# Shaping a minibinder for a nuclease associated modular domain-containing protein

The target, a metagenomic nuclease associated modular domain-containing protein or one domain of it: MGKRLTPAQRERLPKSDFACPARALGAGSYPINDPARVASAKAYYRRKDTKKCKGGKLRICRRAKKFGMLKKDYPGSAGWRKWCK

The starting 82-residue binder: MSKIIKYFDRKIKEVSNEPNSVLHLLFQIEDYYEETKDKKIKKEVRERMLEVYEKYKELVKNSSVEFYRELLKFFEEYLGLN

The two are predicted to dock like this:
């Protein structure tokens, strides 16, 4: 598992690895390239005081599904399924 | 002891000292905490969240990685520790 991405490392990620790809090089982009980052993106997206983008929630949810975080045998998945309806 | 608490206790014992792995476990516990309605289980799950938080804090308190330090603050607020 990797450490926090540097600005240079973010530049090398495809746009699909961001919940908010229009902000890919800046704050509020929410990288979703691994499960910990997907979880953090959801955590920030639930806050009233954080900036969101159109389609960001959907992109977080699609990636969480790919990582198996919505599966019944994953503890905490009920919350993912509820949030991602 | 409930099944989910046994599961988390096992995961806490097994988790590597790699910060991203500990952080992933911490979020998994937080997700379950948010969905649990049973007051007794919710309290016990929160105790495991605190335990993993303390492990995470020790691993990342001197880290140069801003993402890890930002999430340290996030969980401090979430757990009401500030």
């Amino acid at each position: 598992m990797g450490k926090r991405l540097t600005p240079a490392q973010r530049e090398r990620l495809p746009k699909s690895d961001f919940a908010c790809p229009a902000r890919a090089l800046g704050a509020g982009s929410y990288p979703i390239n691994d499960p910990a980052r997907v979880a953090s993106a959801k955590a920030y997206y639930r806050r009233k005081d954080t900036k969101k983008c159109k389609g960001g929630k959907l992109r977080i949810c699609r990636r969480a599904k790919k990582f198996g975080m919505l599966k019944k045998d994953y503890p905490g998945s009920a919350g993912w399924r509820k949030w991602c309806k | 002891m409930s099944k989910i608490i046994k599961y988390f206790d096992r995961k806490i014992k097994e988790v590597s000292n790699e910060p991203n792995s500990v952080l992933h476990l911490l979020f998994q516990i937080e997700d379950y905490y948010e969905e649990t309605k049973d007051k007794k289980i919710k309290k016990e799950v929160r105790e495991r969240m605190l335990e993993v938080y303390e492990k995470y804090k020790e691993l990342v308190k001197n880290s140069s990685v801003e993402f890890y330090r930002e999430l340290l603050k996030f969980f401090e607020e979430y757990l009401g520790l500030n």

The site spans the target's helical stretch from Pro35 to Arg46, the Tyr74–Gly76 loop and the helical residues just beyond it. The binder meets it mainly with helices 2 and 4. All structures and outcomes here are computed predictions, not measurements. Each variant is built on, and compared with, the best design so far.

## H24F and E30L

What happens when helix 2 loses His24, which touches the target's Pro35 and hydrogen-bonds to its Tyr74, and Glu30, which pairs with its Arg46?

The modelled interface improves greatly, and both changes are kept. Phe24 contacts the target's Pro35, Ala36, Met69 and Tyr74, while Leu30 has no steady partner. A nonpolar ring probably suits this hydrophobic patch, though the two changes are not tested separately.

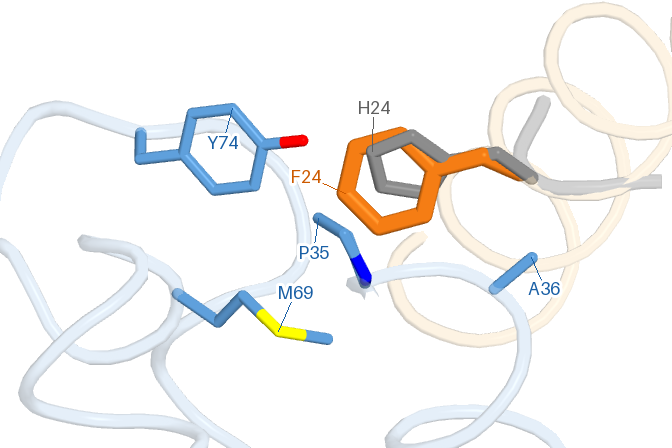
H24F beside the target's Pro35, Ala36, Met69 and Tyr74, with the old side chain gray, the new one orange and target residues blue. The close-ups each come from a single predicted structure, whose polar contacts are dashed; the text follows the consensus of the predictions, so the two can differ.

## Y7F and F67R

How does the binder fare with changes at Tyr7, against the target's Pro75, and Phe67, against its Arg37 and Ser40?

The pair is computed to be unfavorable. Phe7 keeps its contact. Arg67 hydrogen-bonds to Ser40 but brings a positive charge close to Arg37, so repulsion is a plausible cause.

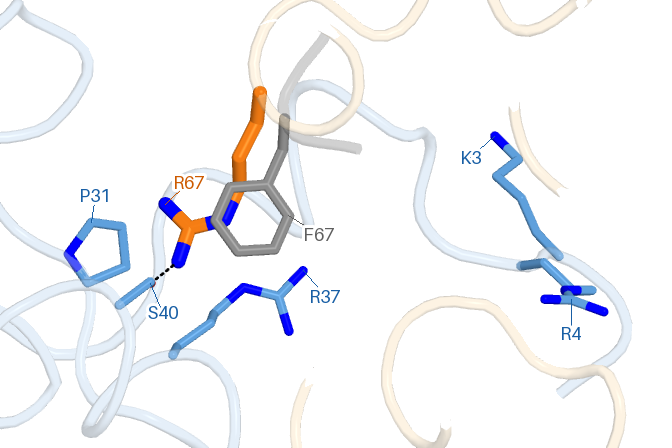
F67R with the target's Arg37, Ser40 and nearby residues.

## Y32Q and Y68K

What if two tyrosines change, Tyr32 resting on the target's Pro75 and Gly76, and Tyr68 grazing its Gly2 and Lys3?

This variant comes out far behind in the prediction, with no reliable placement. Losing the ring that covers the target's loop may contribute.

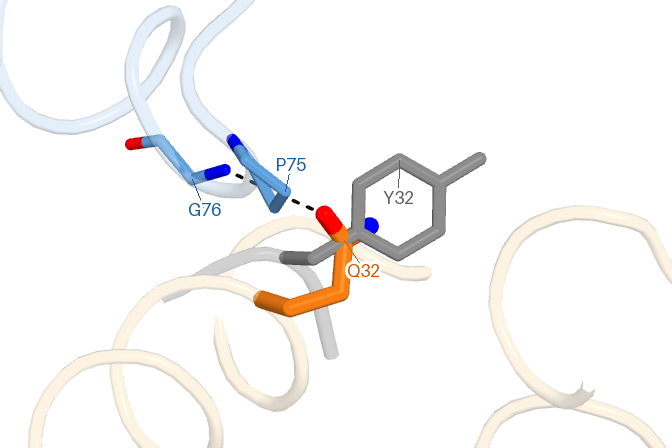
Y32Q with the target's Pro75 and Gly76.

## F24D and L71T

What do polar residues do in place of Phe24, in the target's Pro35–Tyr74 patch, and Leu71, against its Ser40 and Tyr44?

The modelled interface deteriorates sharply, and the binder's position becomes uncertain. Both changes remove hydrophobic surface, and burying aspartate's charge would probably be costly.

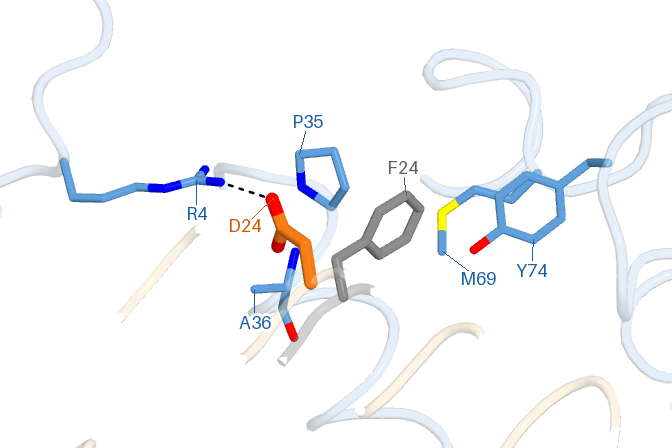
F24D with the target's Pro35, Ala36, Met69 and Tyr74.

## F24V and E34Q

What follows when Phe24 in that patch becomes valine, and Glu34, salt-bridged to the target's Arg46, becomes glutamine?

The modelled interaction gets weaker. Val24 reaches only the target's Pro35 and Ala36, and Gln34 holds Arg46 by a neutral hydrogen bond. Shorter reach and lost charge pairing could both matter.

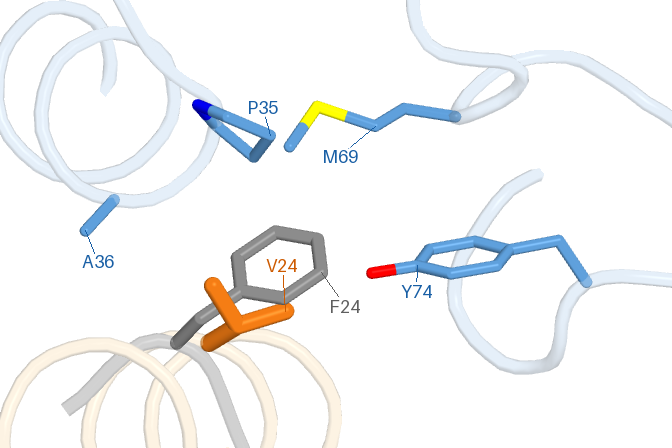
F24V with the target's Pro35, Ala36, Met69 and Tyr74.

## L71K and F74I

How does helix 4 respond to replacing Leu71, against the target's Ser40 and Tyr44, and Phe74, against its Ala43?

The combination is predicted to be deleterious. Lys71 keeps both neighbors and hydrogen-bonds to Ser40, Ile74 touches Ala43 and Tyr44, and the binder's Glu77 gains a salt bridge to the target's Arg47. These added contacts leave the decline unexplained.

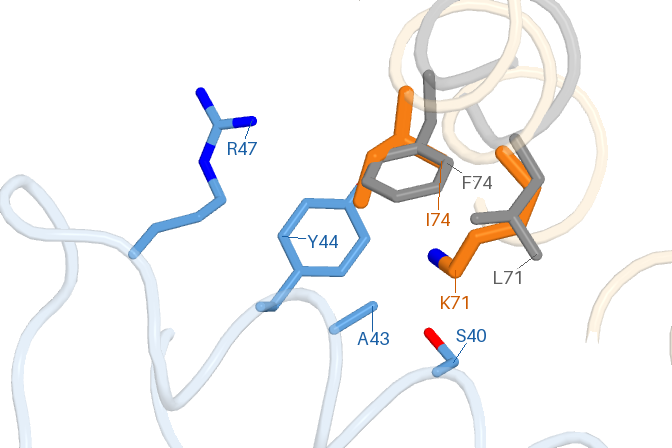
F74I and L71K with the target's Ser40, Ala43, Tyr44 and Arg47.

## Q28L and E66K

Gln28 touches the target's Tyr74 and hydrogen-bonds to its Pro75 backbone, while Glu66 has no steady partner. What comes of replacing them?

The modelled interaction gets much weaker. Leu28 touches both target residues but cannot make the hydrogen bond, and Lys66 stays unengaged. The binder's Asp31 also loses its salt bridge to the target's Lys42, suggesting a disturbed polar network.

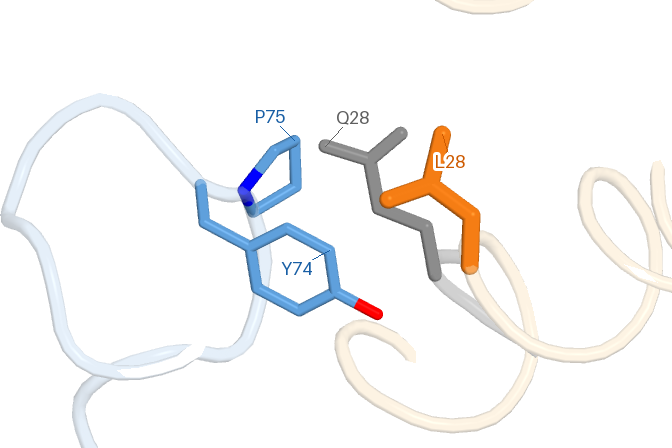
Q28L with the target's Tyr74 and Pro75.

## N20W and F27H

What about Asn20, hydrogen-bonded to the target's Asp34, together with Phe27, lying over its Ala39, Ser40 and Ala43?

These changes are computed to be highly unfavorable, and no dependable docking emerges. Tryptophan may crowd position 20, or histidine may be too polar for the alanine-rich surface.

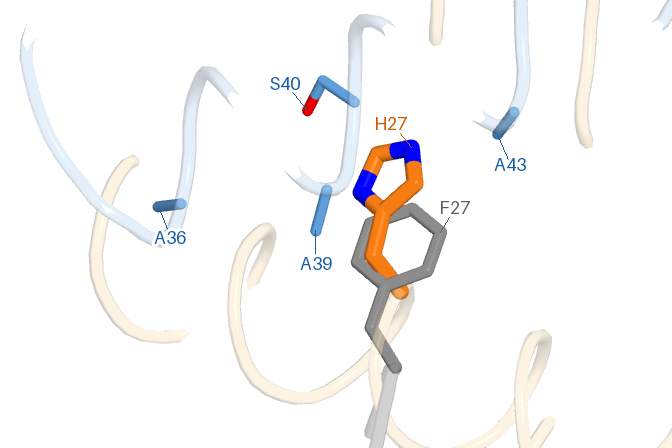
F27H with the target's Ala36, Ala39, Ser40 and Ala43.

## N20D and E66P

And if Asn20, beside the target's Asp34, becomes aspartate while the unengaged Glu66 becomes proline?

The variant comes out ahead in the prediction, and both changes carry forward. Asp20 forms a salt bridge with the target's Arg37, which may outweigh the like charge of Asp34 nearby. Pro66 makes no lasting contact, though it could stiffen the binder's backbone.

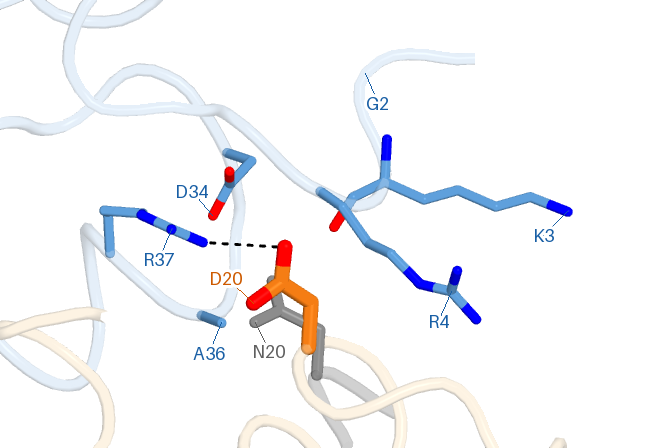
N20D with the target's Arg4, Asp34, Ala36 and Arg37.

## D31N and E35S

Asp31 pairs with the target's Lys42, touches Gly76 and hydrogen-bonds to Trp80, and Glu35 bonds to the target's backbone at Ala78 and Gly79. What does neutralizing both do?

The modelled interface deteriorates substantially. Asn31 keeps a hydrogen bond to Lys42 but none to Trp80, and Ser35 only brushes its partners. Charge and reach both seem useful here.

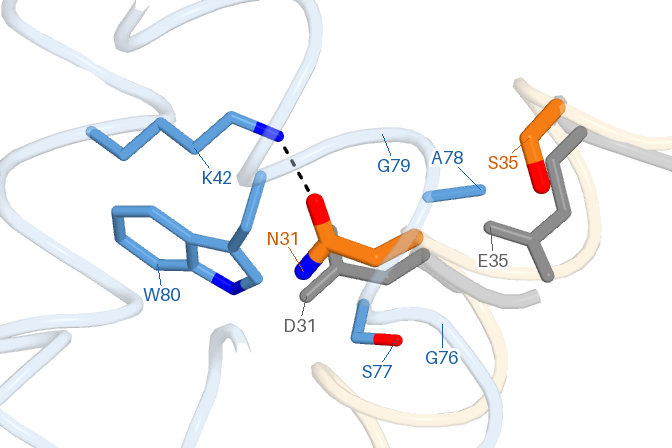
D31N and E35S with the target's Lys42 and Gly76 through Trp80.

## F27V and E70D

What results from shortening Phe27, over the target's Ala39 and Ser40, and Glu70, just grazing its Tyr44?

The pair is predicted to be strongly deleterious, leaving the binding arrangement unresolved. Valine may be too small to cover the surface that the ring covers.

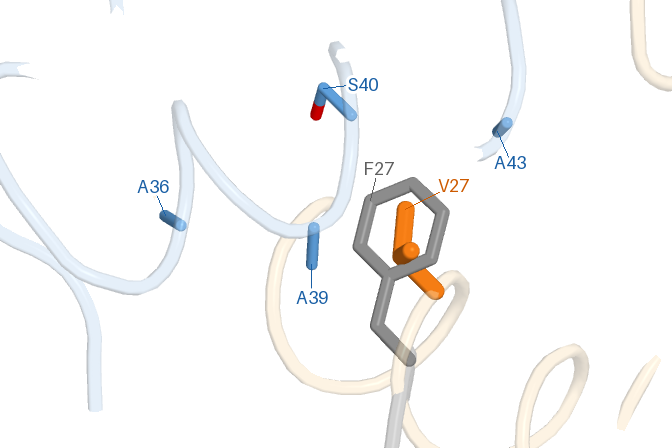
F27V with the target's Ala36, Ala39, Ser40 and Ala43.

## K55R and E70M

How do changes at Lys55, without a steady partner in helix 3, and Glu70, at the edge of the target's Tyr44, turn out?

The modelled interaction gets stronger, and both are retained. Met70 settles against Tyr44, Arg55 remains unengaged, and the binder's Asp20 now touches the target's Arg4. A flexible nonpolar chain plausibly suits the tyrosine ring, although its share is not isolated.

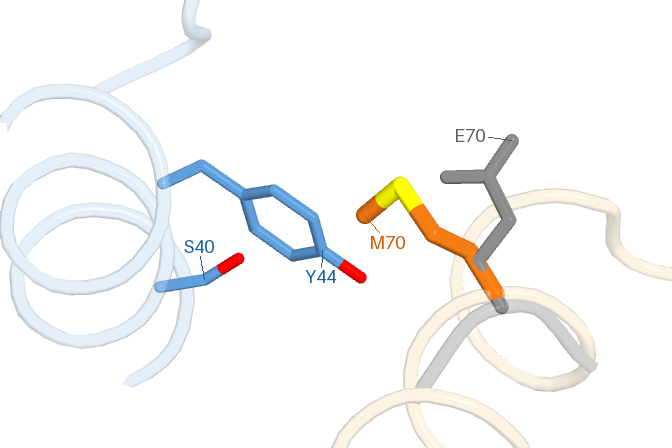
E70M with the target's Ser40 and Tyr44.

## I4L and L23M

What is the effect of nonpolar swaps at Ile4, against the target's Pro75, and Leu23, lightly touching its Ala36?

The variant falls far behind in the prediction and cannot be placed with confidence. The earlier contacts offer no clear explanation for so large an effect.

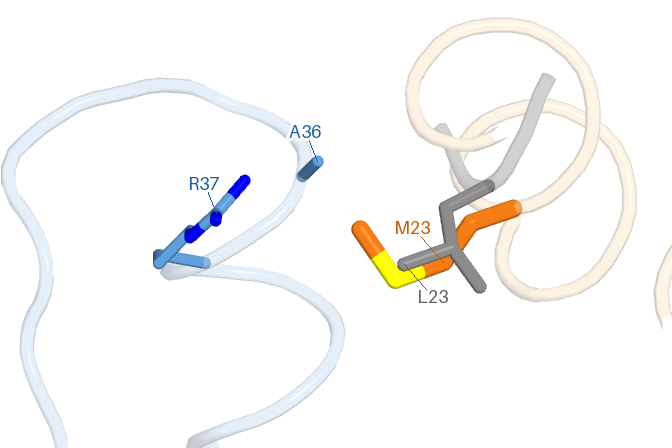
L23M with the target's Ala36 and Arg37.

## D20Y and F24L

What if Asp20, paired with the target's Arg37, becomes tyrosine, and Phe24, in its hydrophobic patch, becomes leucine?

The result is computed to be very unfavorable. Tyr20 hydrogen-bonds to the target's Asp34 and touches its Gly2 and Ala36, but the salt bridge is gone. Leu24, like valine, misses the target's Met69 and Tyr74. Either loss could be responsible.

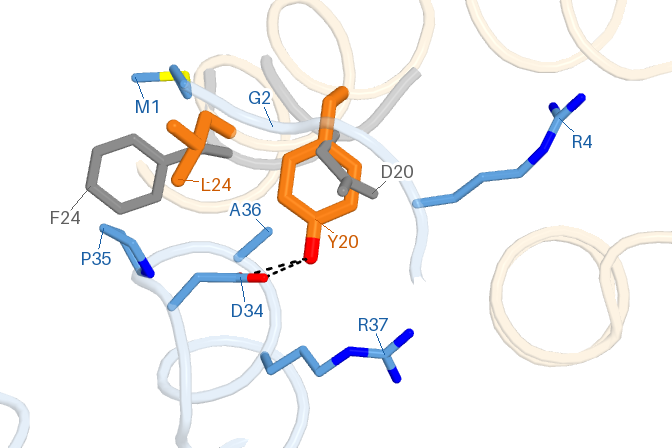
D20Y and F24L with the target's Asp34 through Arg37 and nearby residues.

## F24Y and F74E

How does adding a hydroxyl to Phe24 in the same patch play out, along with a charge replacing Phe74, against the target's Ala43 and Tyr44?

The modelled interaction weakens greatly, with no trustworthy placement. Glutamate seems ill suited to its nonpolar neighbors, so this says little about Tyr24 alone.

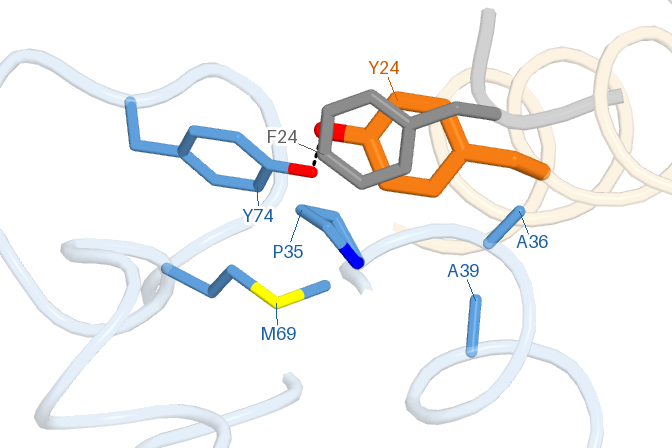
F24Y with the target's Pro35, Ala36, Ala39, Met69 and Tyr74.

## E18Q and M70E

What happens when the loop residue Glu18, skimming the target's Arg4, is neutralized and Met70, against its Tyr44, returns to glutamate?

The modelled interface deteriorates. Gln18 has no steady partner, Glu70 still touches Tyr44, and the binder's Asp20 loses contact with Arg4. This fits a preference for methionine at 70, though E18Q may contribute.

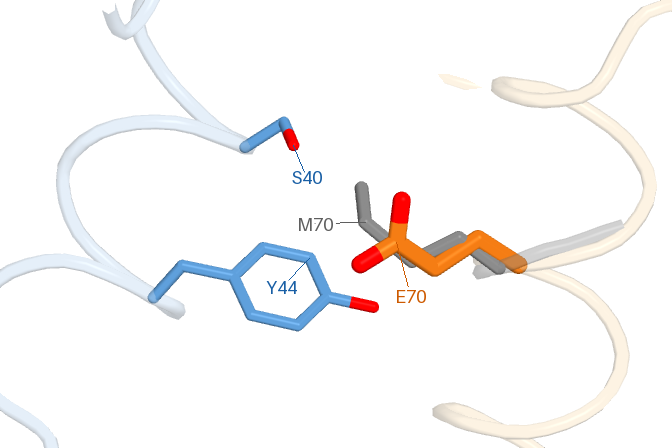
M70E with the target's Ser40 and Tyr44.

## P19Y and D31I

What follows from replacing Pro19, which has no steady partner, and Asp31, linked to the target's Lys42 and Trp80?

The changes are predicted to be severely deleterious, and the binder's position is uncertain. Isoleucine can form neither polar link, a likely cost.

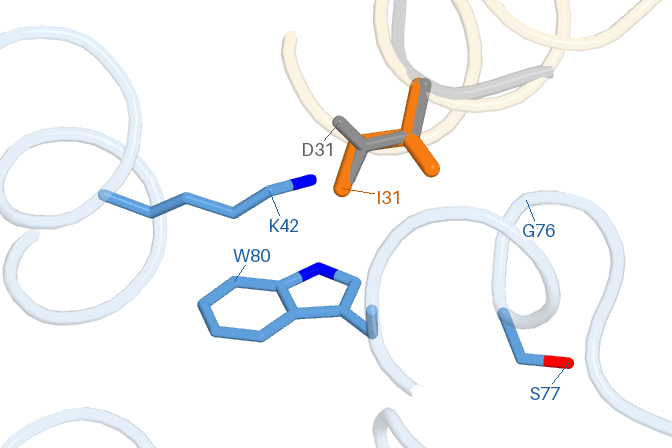
D31I, with the variant laid onto the earlier design's pose, beside the target's Lys42, Gly76, Ser77 and Trp80.

## F27I and F74K

How does the binder do without the rings of Phe27, over the target's Ala39 and Ser40, and Phe74, against its Ala43 and Tyr44?

It comes out far behind in the prediction, lacking a reliable docked position. Isoleucine may cover too little surface, and lysine adds positive charge near an already basic helix.

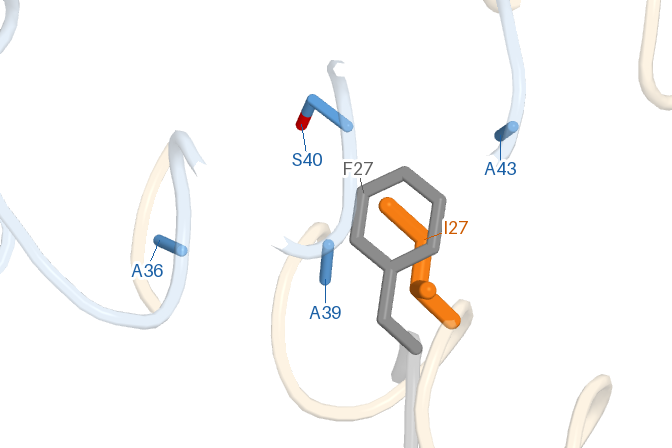
F27I with the target's Ala36, Ala39, Ser40 and Ala43.

## What the target wants

The best design overall carries N20D, H24F, E30L, K55R, E66P and E70M, and comes out far ahead of the start in the prediction, with a confidently modelled interface.

Its sequence: MSKIIKYFDRKIKEVSNEPDSVLFLLFQILDYYEETKDKKIKKEVRERMLEVYERYKELVKNSSVPFYRMLLKFFEEYLGLN

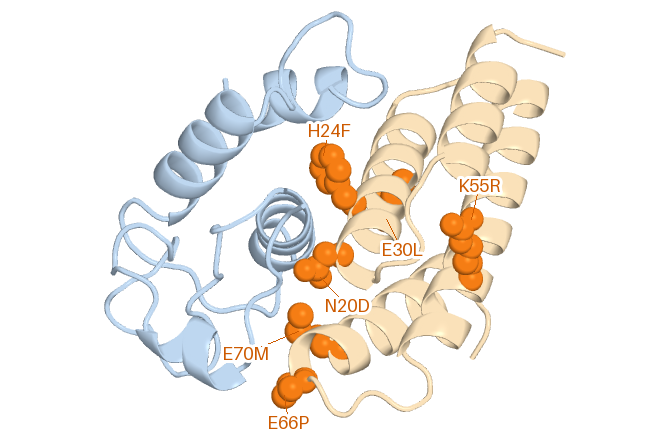
The final complex, target pale blue and binder pale orange, with side chains that differ from the start as orange spheres.

Every variant pairs two changes, so single-position preferences remain inferences. The predictions favor a hydrophobic center on the binder: Phe24 spanning the target's Pro35, Ala36, Met69 and Tyr74, Phe27 over its Ala39 and Ser40, and Phe67, Met70, Leu71 and Phe74 along its Arg37–Tyr44 face. The binder's Ile4, Tyr7 and Tyr32 cover the target's Pro75.

Around that center, they favor acidic binder residues facing basic target ones: Asp20 with Arg37, Asp31 with Lys42, and Glu34 with Arg46. The binder's Gln28 and Glu35 supply hydrogen bonds to the target's backbone. The predictions disfavor shrinking the central rings, putting charges into the hydrophobic contacts, placing a positive residue beside the target's Arg37, and removing these polar links.